# Minibinder substitutions against a MarR family transcriptional regulator

The target was a MarR family transcriptional regulator from Hyphomicrobiales.

Target sequence: MRALSTRLAVQLRLDLTLHSILNVHMRDETPGSRLRQFGMMAVLIELAANGTPLTVSAVTTMTGMTRGAAELILESLEERGLIRHHWTRNSIGRGKARTYEFTV

Starting binder sequence: SNLKAPKKALKEFDEKAKTVDSVSALWKLMSDFFDHVDDFYDDDDDDDDDDDDDEEDELNELIEEFFQKALKVIFKLFNNDQ

Structure prediction before any mutation:
Amino acid sequence: MRALSTRLAVQLRLDLTLHSILNVHMRDETPGSRLRQFGMMAVLIELAANGTPLTVSAVTTMTGMTRGAAELILESLEERGLIRHHWTRNSIGRGKARTYEFTV
Amino acid sequence: SNLKAPKKALKEFDEKAKTVDSVSALWKLMSDFFDHVDDFYDDDDDDDDDDDDDEEDELNELIEEFFQKALKVIFKLFNNDQ
Repeated sequence: MRALSTRLAVQLRLDLTLHSILNVHMRDETPGSRLRQFGMMAVLIELAANGTPLTVSAVTTMTGMTRGAAELILESLEERGLIRHHWTRNSIGRGKARTYEFTV
Repeated sequence: SNLKAPKKALKEFDEKAKTVDSVSALWKLMSDFFDHVDDFYDDDDDDDDDDDDDEEDELNELIEEFFQKALKVIFKLFNNDQ
């Protein structure tokens, strides 16, 4: 039951992501940027499925990409409305961590 | 010739994706394709004429094929998640 509802959520998110990318072109967006946004959604969905907070550090750890590159893609996904961020209280450092979440 | 690299990259993606067992590995395969698509649009020659519409249409078809293939691989990974 949990696995089935997780599969349906993954399918819905990926279908909505692809629909947005194919049908809504952002200003000055290249085909490569759209491809990377699609791949990044898959990365975020995998992190979420593992219970990992969706942070830039989690993305860079999983993909090996630089922080700057990851931030650019994540910002594009936010502009597209597919994700948003909030600040999560860190129990150790009292500092805030930007944590992403799916809008759908 | 401009489409040789993206076409080869899609073919390699399709073959290598058959044995992918993680999204991390899939990301690396997808990134190889991403880079070839960027190279197609990033002509080093400033004097380059506008490309043929047929080549750009053909690249768009390759990109749509990539999305469909990648989507299937992603669903397989999440459905086969042990």

All structures and effects on binding described here came from computation, and none was measured in an experiment.

1. For the F34H candidate, predicted binding deteriorated sharply from that of the parent (the best design so far, here the starting binder). Phe34, on binder helix 2, had packed against target Leu35 and Arg36, but with histidine no reliable complex could be modelled. The smaller, more polar ring was probably a poor replacement on that surface. Phe34 stayed.

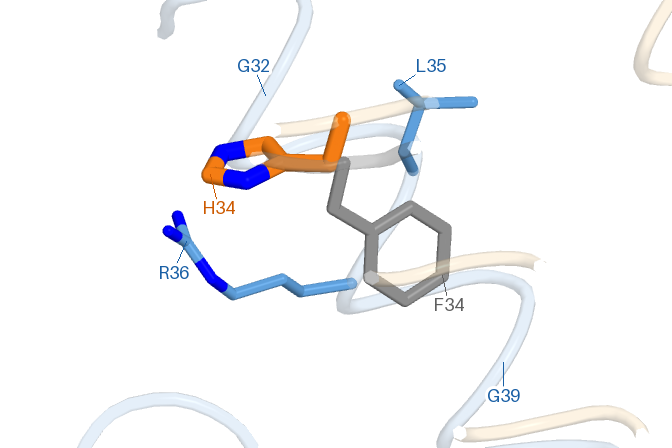
F34H beside target Gly32, Leu35, Arg36 and Gly39, with the old side chain in gray, the new one in orange and target residues in blue. Only one of the repeated predictions is pictured each time, with dashes for its possible hydrogen bonds; the discussion ignores those that don't recur across predictions.

2. After F78L, the binder was predicted to hold the target more loosely than the parent did. Phe78, on binder helix 3, had spanned target Val10, Ile45 and Glu46. Leucine kept Ile45 and Glu46 but lost Val10, suggesting that it was too small to bridge the site. The substitution was dropped.

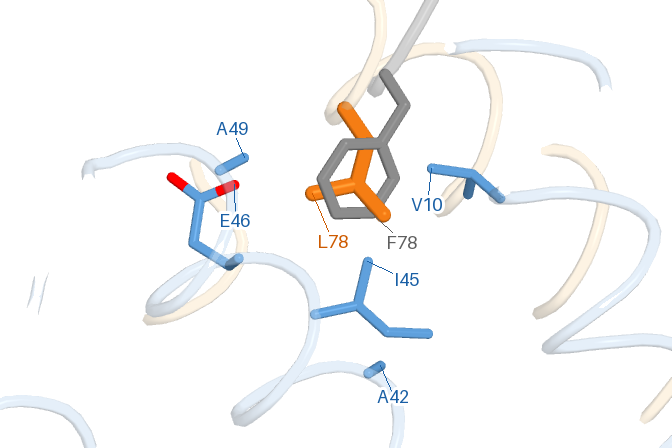
F78L with target Val10, Ala42, Ile45, Glu46 and Ala49.

3. With F33W in place, the binder underperformed the parent in the prediction. Both rings packed against target Leu35 from binder helix 2, so the extra bulk found no new partner, while binder Met30 lost contact with target Gly39. The larger ring may have disturbed neighbouring packing, and Phe33 was retained.

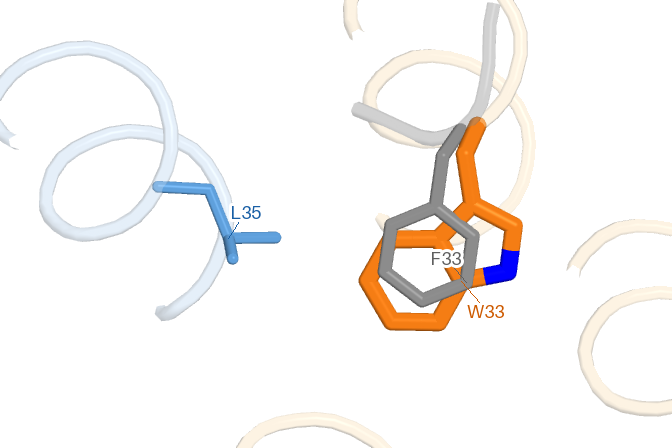
F33W next to target Leu35.

4. F75I rendered the binder more potent at binding the target, as modelled. On binder helix 3, Phe75 had touched target Gln11 and Leu14, whereas isoleucine touched just Gln11. Target Phe38 also exchanged binder Ala70 for Met30 as a partner. These contacts did not readily explain the gain, though an aromatic ring may have been an awkward fit here. This candidate became the parent.

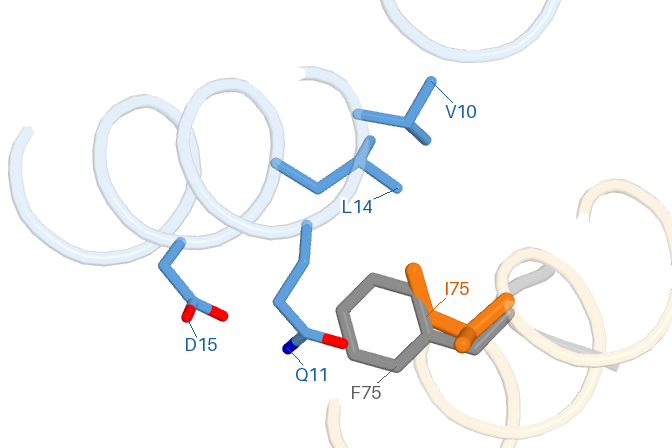
F75I among target Val10, Gln11, Leu14 and Asp15.

5. Relative to the new parent, I75M was predicted to bind better. Methionine kept the contact with target Gln11 and reached Val10 as well, although binder Val37 lost touch with target Pro31. A flexible, unbranched hydrophobic chain appeared to follow this part of the target helix better than isoleucine. Met75 was carried forward.

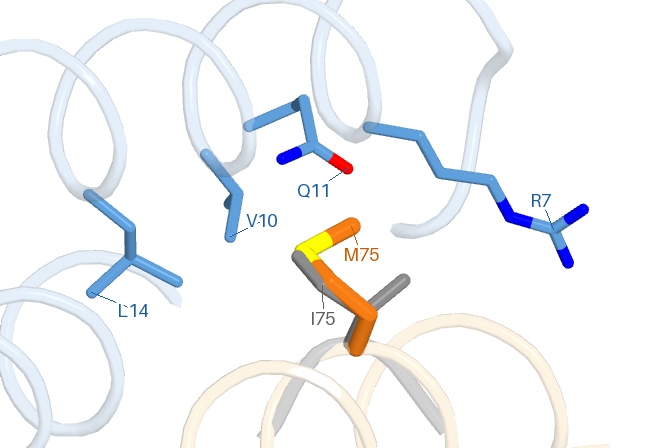
I75M with target Arg7, Val10, Gln11 and Leu14.

6. The A70L candidate, set against the parent, was predicted to be a much weaker binder. Ala70, on binder helix 3, had only grazed target Phe38, and leucine packed against it. Some contacts appeared elsewhere, but binder Met30 lost target Phe38, binder Phe33 lost target Leu35, and the salt bridge from binder Asp38 to target Arg36 broke. The added bulk probably displaced helix 2, so alanine was kept.

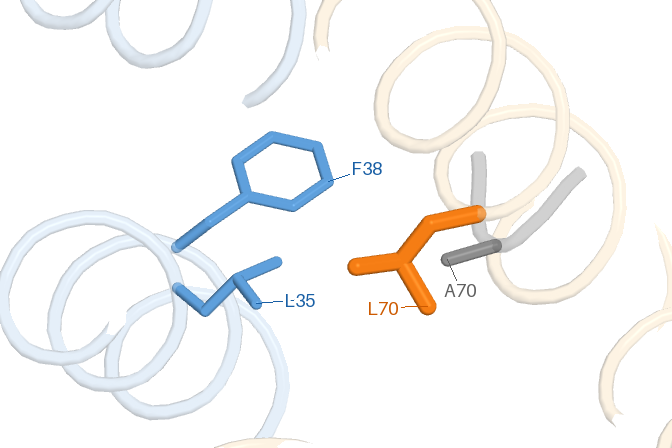
A70L near target Leu35 and Phe38.

7. For the F78M candidate, predicted binding to the target deteriorated. In the current parent, Phe78 packed against target Arg2, Val10, Ile45 and Glu46, and its backbone made a hydrogen bond to Arg2. Methionine, like leucine earlier, retained just Ile45 and Glu46. Both results suggested that the broad ring was needed to span this site, and it stayed.

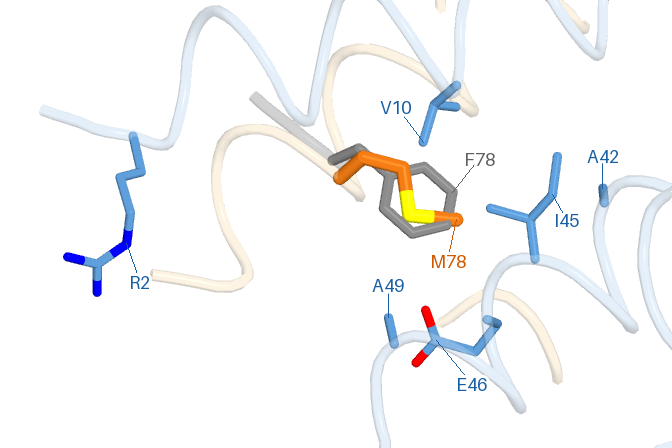
F78M with target Arg2, Val10, Ile45 and Glu46.

8. After D38N, the modelled binder held the target far more loosely than the parent did. Asp38, on binder helix 2, had formed a salt bridge with target Arg36, while the neutral asparagine merely brushed target Gly32. Binder Asp35 also lost its bridge to Arg36, and binder Trp27 lost target Val43. Because the two side chains are similar in size, the missing charge was the likely cause. Asp38 remained.

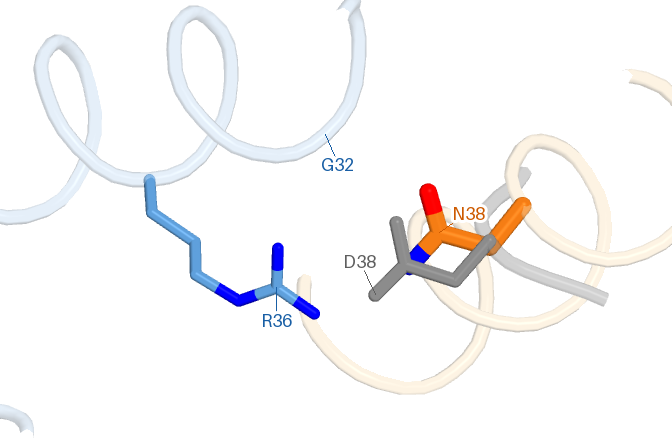
D38N beside target Gly32 and Arg36.

9. With I74R in place, the binder roughly matched the parent in predicted binding, but it adopted a different pose. Ile74, on binder helix 3, had sat against the hydrophobic target residues Leu14, Phe38 and Ala42. Arginine instead formed a salt bridge with target Asp15 and packed on Leu22. The tie therefore did not show that the original pocket accepted a charge, and the parent was kept.

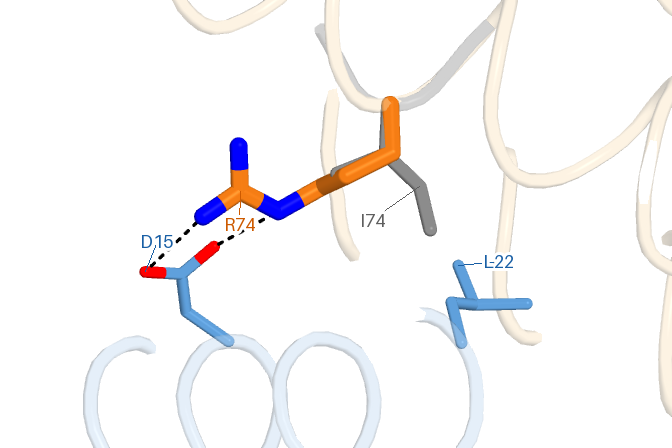
I74R with target Asp15 and Leu22, showing the old binder overlaid on the new pose.

10. L71D rendered the binder far less potent in the prediction. Leu71, on binder helix 3, had packed against target Leu14, and the aspartate candidate gave no dependable pose. A short acidic side chain would probably have given up that packing while placing a like charge near target Asp15. The substitution was discarded.

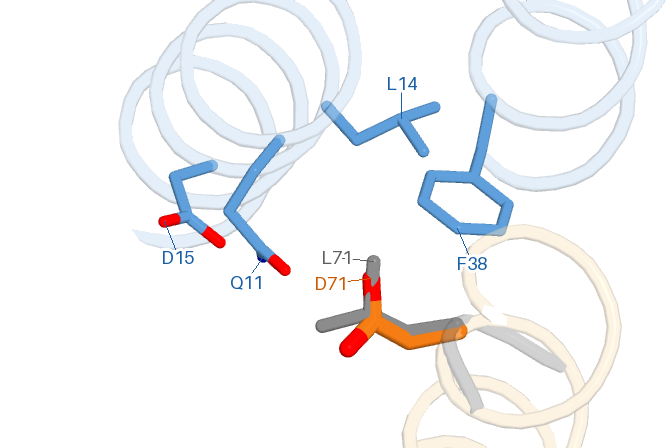
L71D overlaid on the parent's pose, with target Gln11, Leu14, Asp15 and Phe38.

11. Relative to the parent, M75R was predicted to bind worse. Arginine still packed against target Gln11, hydrogen-bonded to it and added a salt bridge with target Asp15. However, it gave up methionine's contact with target Val10, and the backbone of binder Phe78 lost its hydrogen bond to target Arg2. The new polar contacts apparently did not repay those losses, so Met75 stayed.

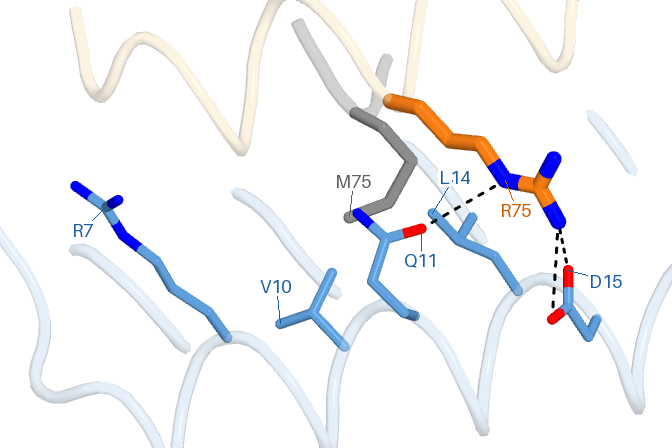
M75R among target Arg7, Val10, Gln11, Leu14 and Asp15.

12. The W27S candidate, set against the parent, was a far weaker binder by prediction. Trp27, on binder helix 2, had covered target Gly39, Val43, Thr63 and Met65, and with serine the complex could not be modelled with confidence. Such a small polar side chain presumably left that broad patch unfilled. Trp27 was retained.

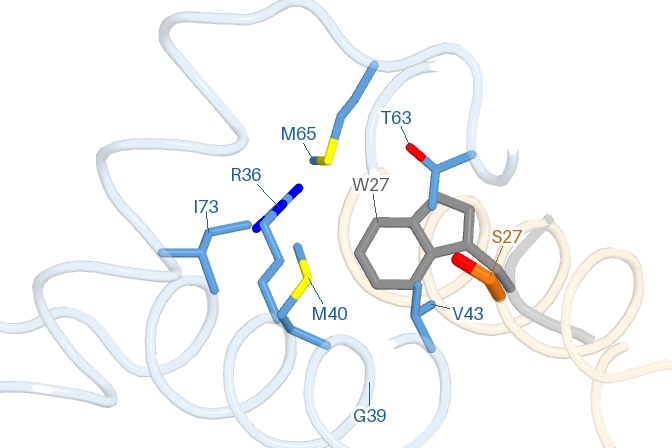
W27S overlaid on the parent's pose, with target Gly39, Met40, Val43, Thr63 and Met65.

13. For the F33Y candidate, computed binding deteriorated greatly. Tyrosine packed against target Leu35 as phenylalanine had. Elsewhere, binder Leu71 gained target Phe38 and binder Phe78 lost its backbone hydrogen bond to target Arg2, changes that hardly explained so large a drop. Together with F33W, the result suggested a site intolerant of extra bulk or polar atoms on the ring. Phe33 again stayed.

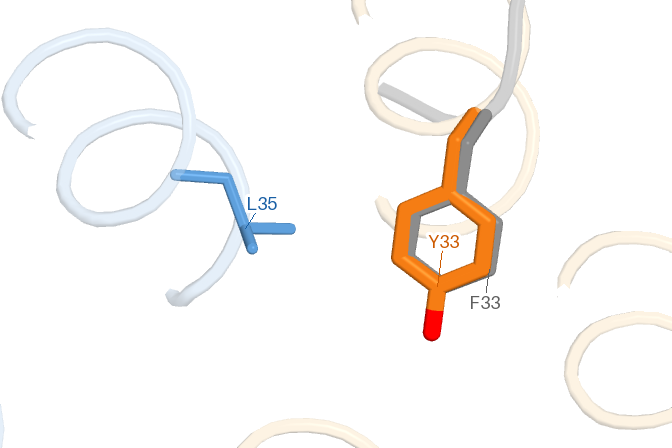
F33Y next to target Leu35.

14. After F67Y, the binder was expected to hold the target more tightly than the parent did. Phe67, on binder helix 3, had packed against target Leu18, Ile21, Leu22, Leu35 and Phe38, and tyrosine kept all but Ile21. Binder Ala70 replaced Met30 against target Phe38. No hydrogen bond to the target appeared for the hydroxyl, so the source of the gain was unclear, though the ring may have been better seated. This candidate became the parent.

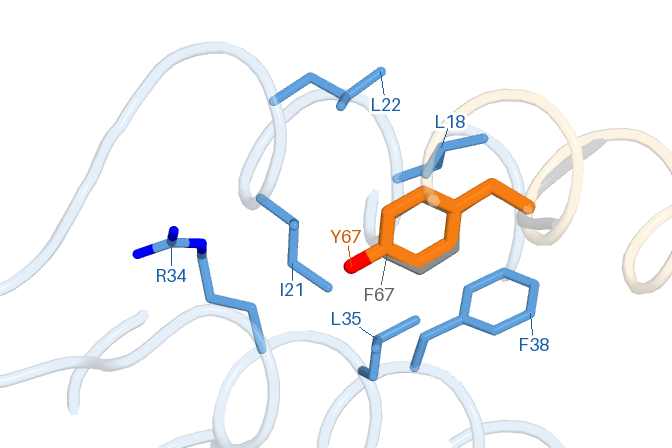
F67Y among target Leu18, Ile21, Leu22, Arg34, Leu35 and Phe38.

15. With L71R in place, the binder about matched the parent in the prediction. Arginine gave up leucine's contact with target Leu14, but packed on Leu18 and formed a salt bridge with Asp15. Unlike aspartate, it offered a long aliphatic stem and a complementary charge, which plausibly made the exchange an even one. Leu71 was kept.

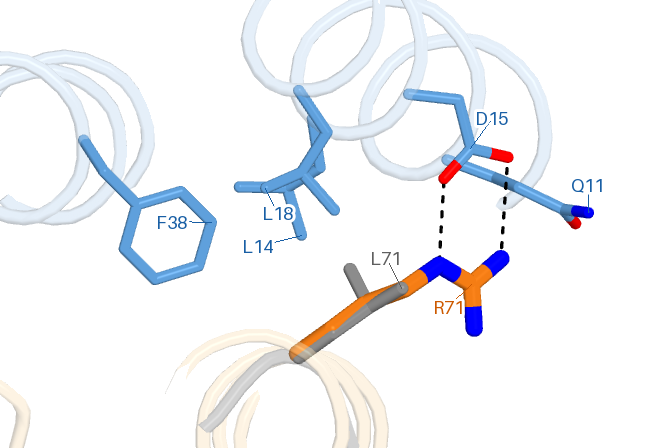
L71R with target Gln11, Leu14, Asp15, Leu18 and Phe38.

16. N79D rendered the binder neither more nor less potent, as modelled. Asn79, on binder helix 3, had packed against target Arg7, and aspartate added a salt bridge to that contact. At the same time, binder Asp81 came close to target Glu46, and repulsion between them may have cancelled the benefit. The substitution was not adopted.

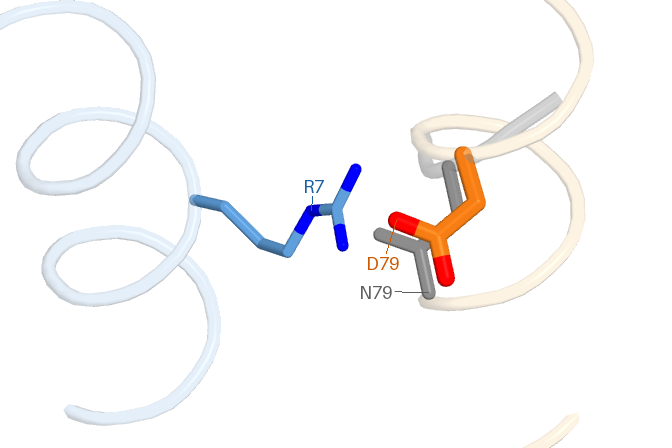
N79D beside target Arg7.

The best design overall was the F67Y candidate, which carried F67Y/F75M relative to the starting binder, with Met75 reached by way of isoleucine. It was predicted to bind far better than the starting binder, and its interface was modelled with confidence.

Final binder sequence: SNLKAPKKALKEFDEKAKTVDSVSALWKLMSDFFDHVDDFYDDDDDDDDDDDDDEEDELNELIEEFYQKALKVIMKLFNNDQ

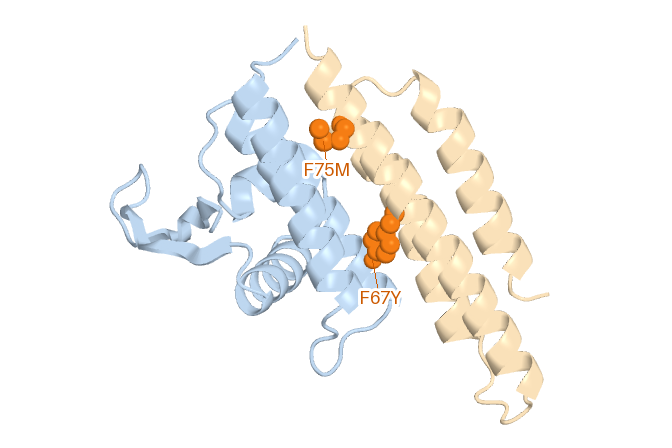
The whole final complex, with the target in pale blue, the binder in pale orange and the side chains changed by F67Y/F75M as orange spheres.

The predictions favored a largely hydrophobic face built from binder helices 2 and 3, with a well-placed negative charge. On helix 2, they favored tryptophan at 27 over the target patch around Val43 and Met65, and phenylalanines at 33 and 34 against target Leu35. Aspartate was preferred at 38, where it joined binder Asp35 in pairing with target Arg36.

On helix 3, they favored tyrosine at 67 among target Leu18, Leu22, Leu35 and Phe38, and a small alanine at 70 beside Phe38. Methionine was the best residue tried at 75, lying along target Val10, Gln11 and Leu14 in the final model, and phenylalanine at 78 bridged target Val10 and Ile45. Isoleucine at 74 supported the original pose. Position 71 accepted leucine or arginine, and position 79 asparagine or aspartate.

The predictions argued against replacing the rings at binder positions 27, 34 and 78 with smaller side chains, adding bulk at 33 or 70, neutralizing Asp38, or placing an acid at 71. New salt bridges to target Asp15 or Arg7 brought no predicted gain in any candidate that formed them.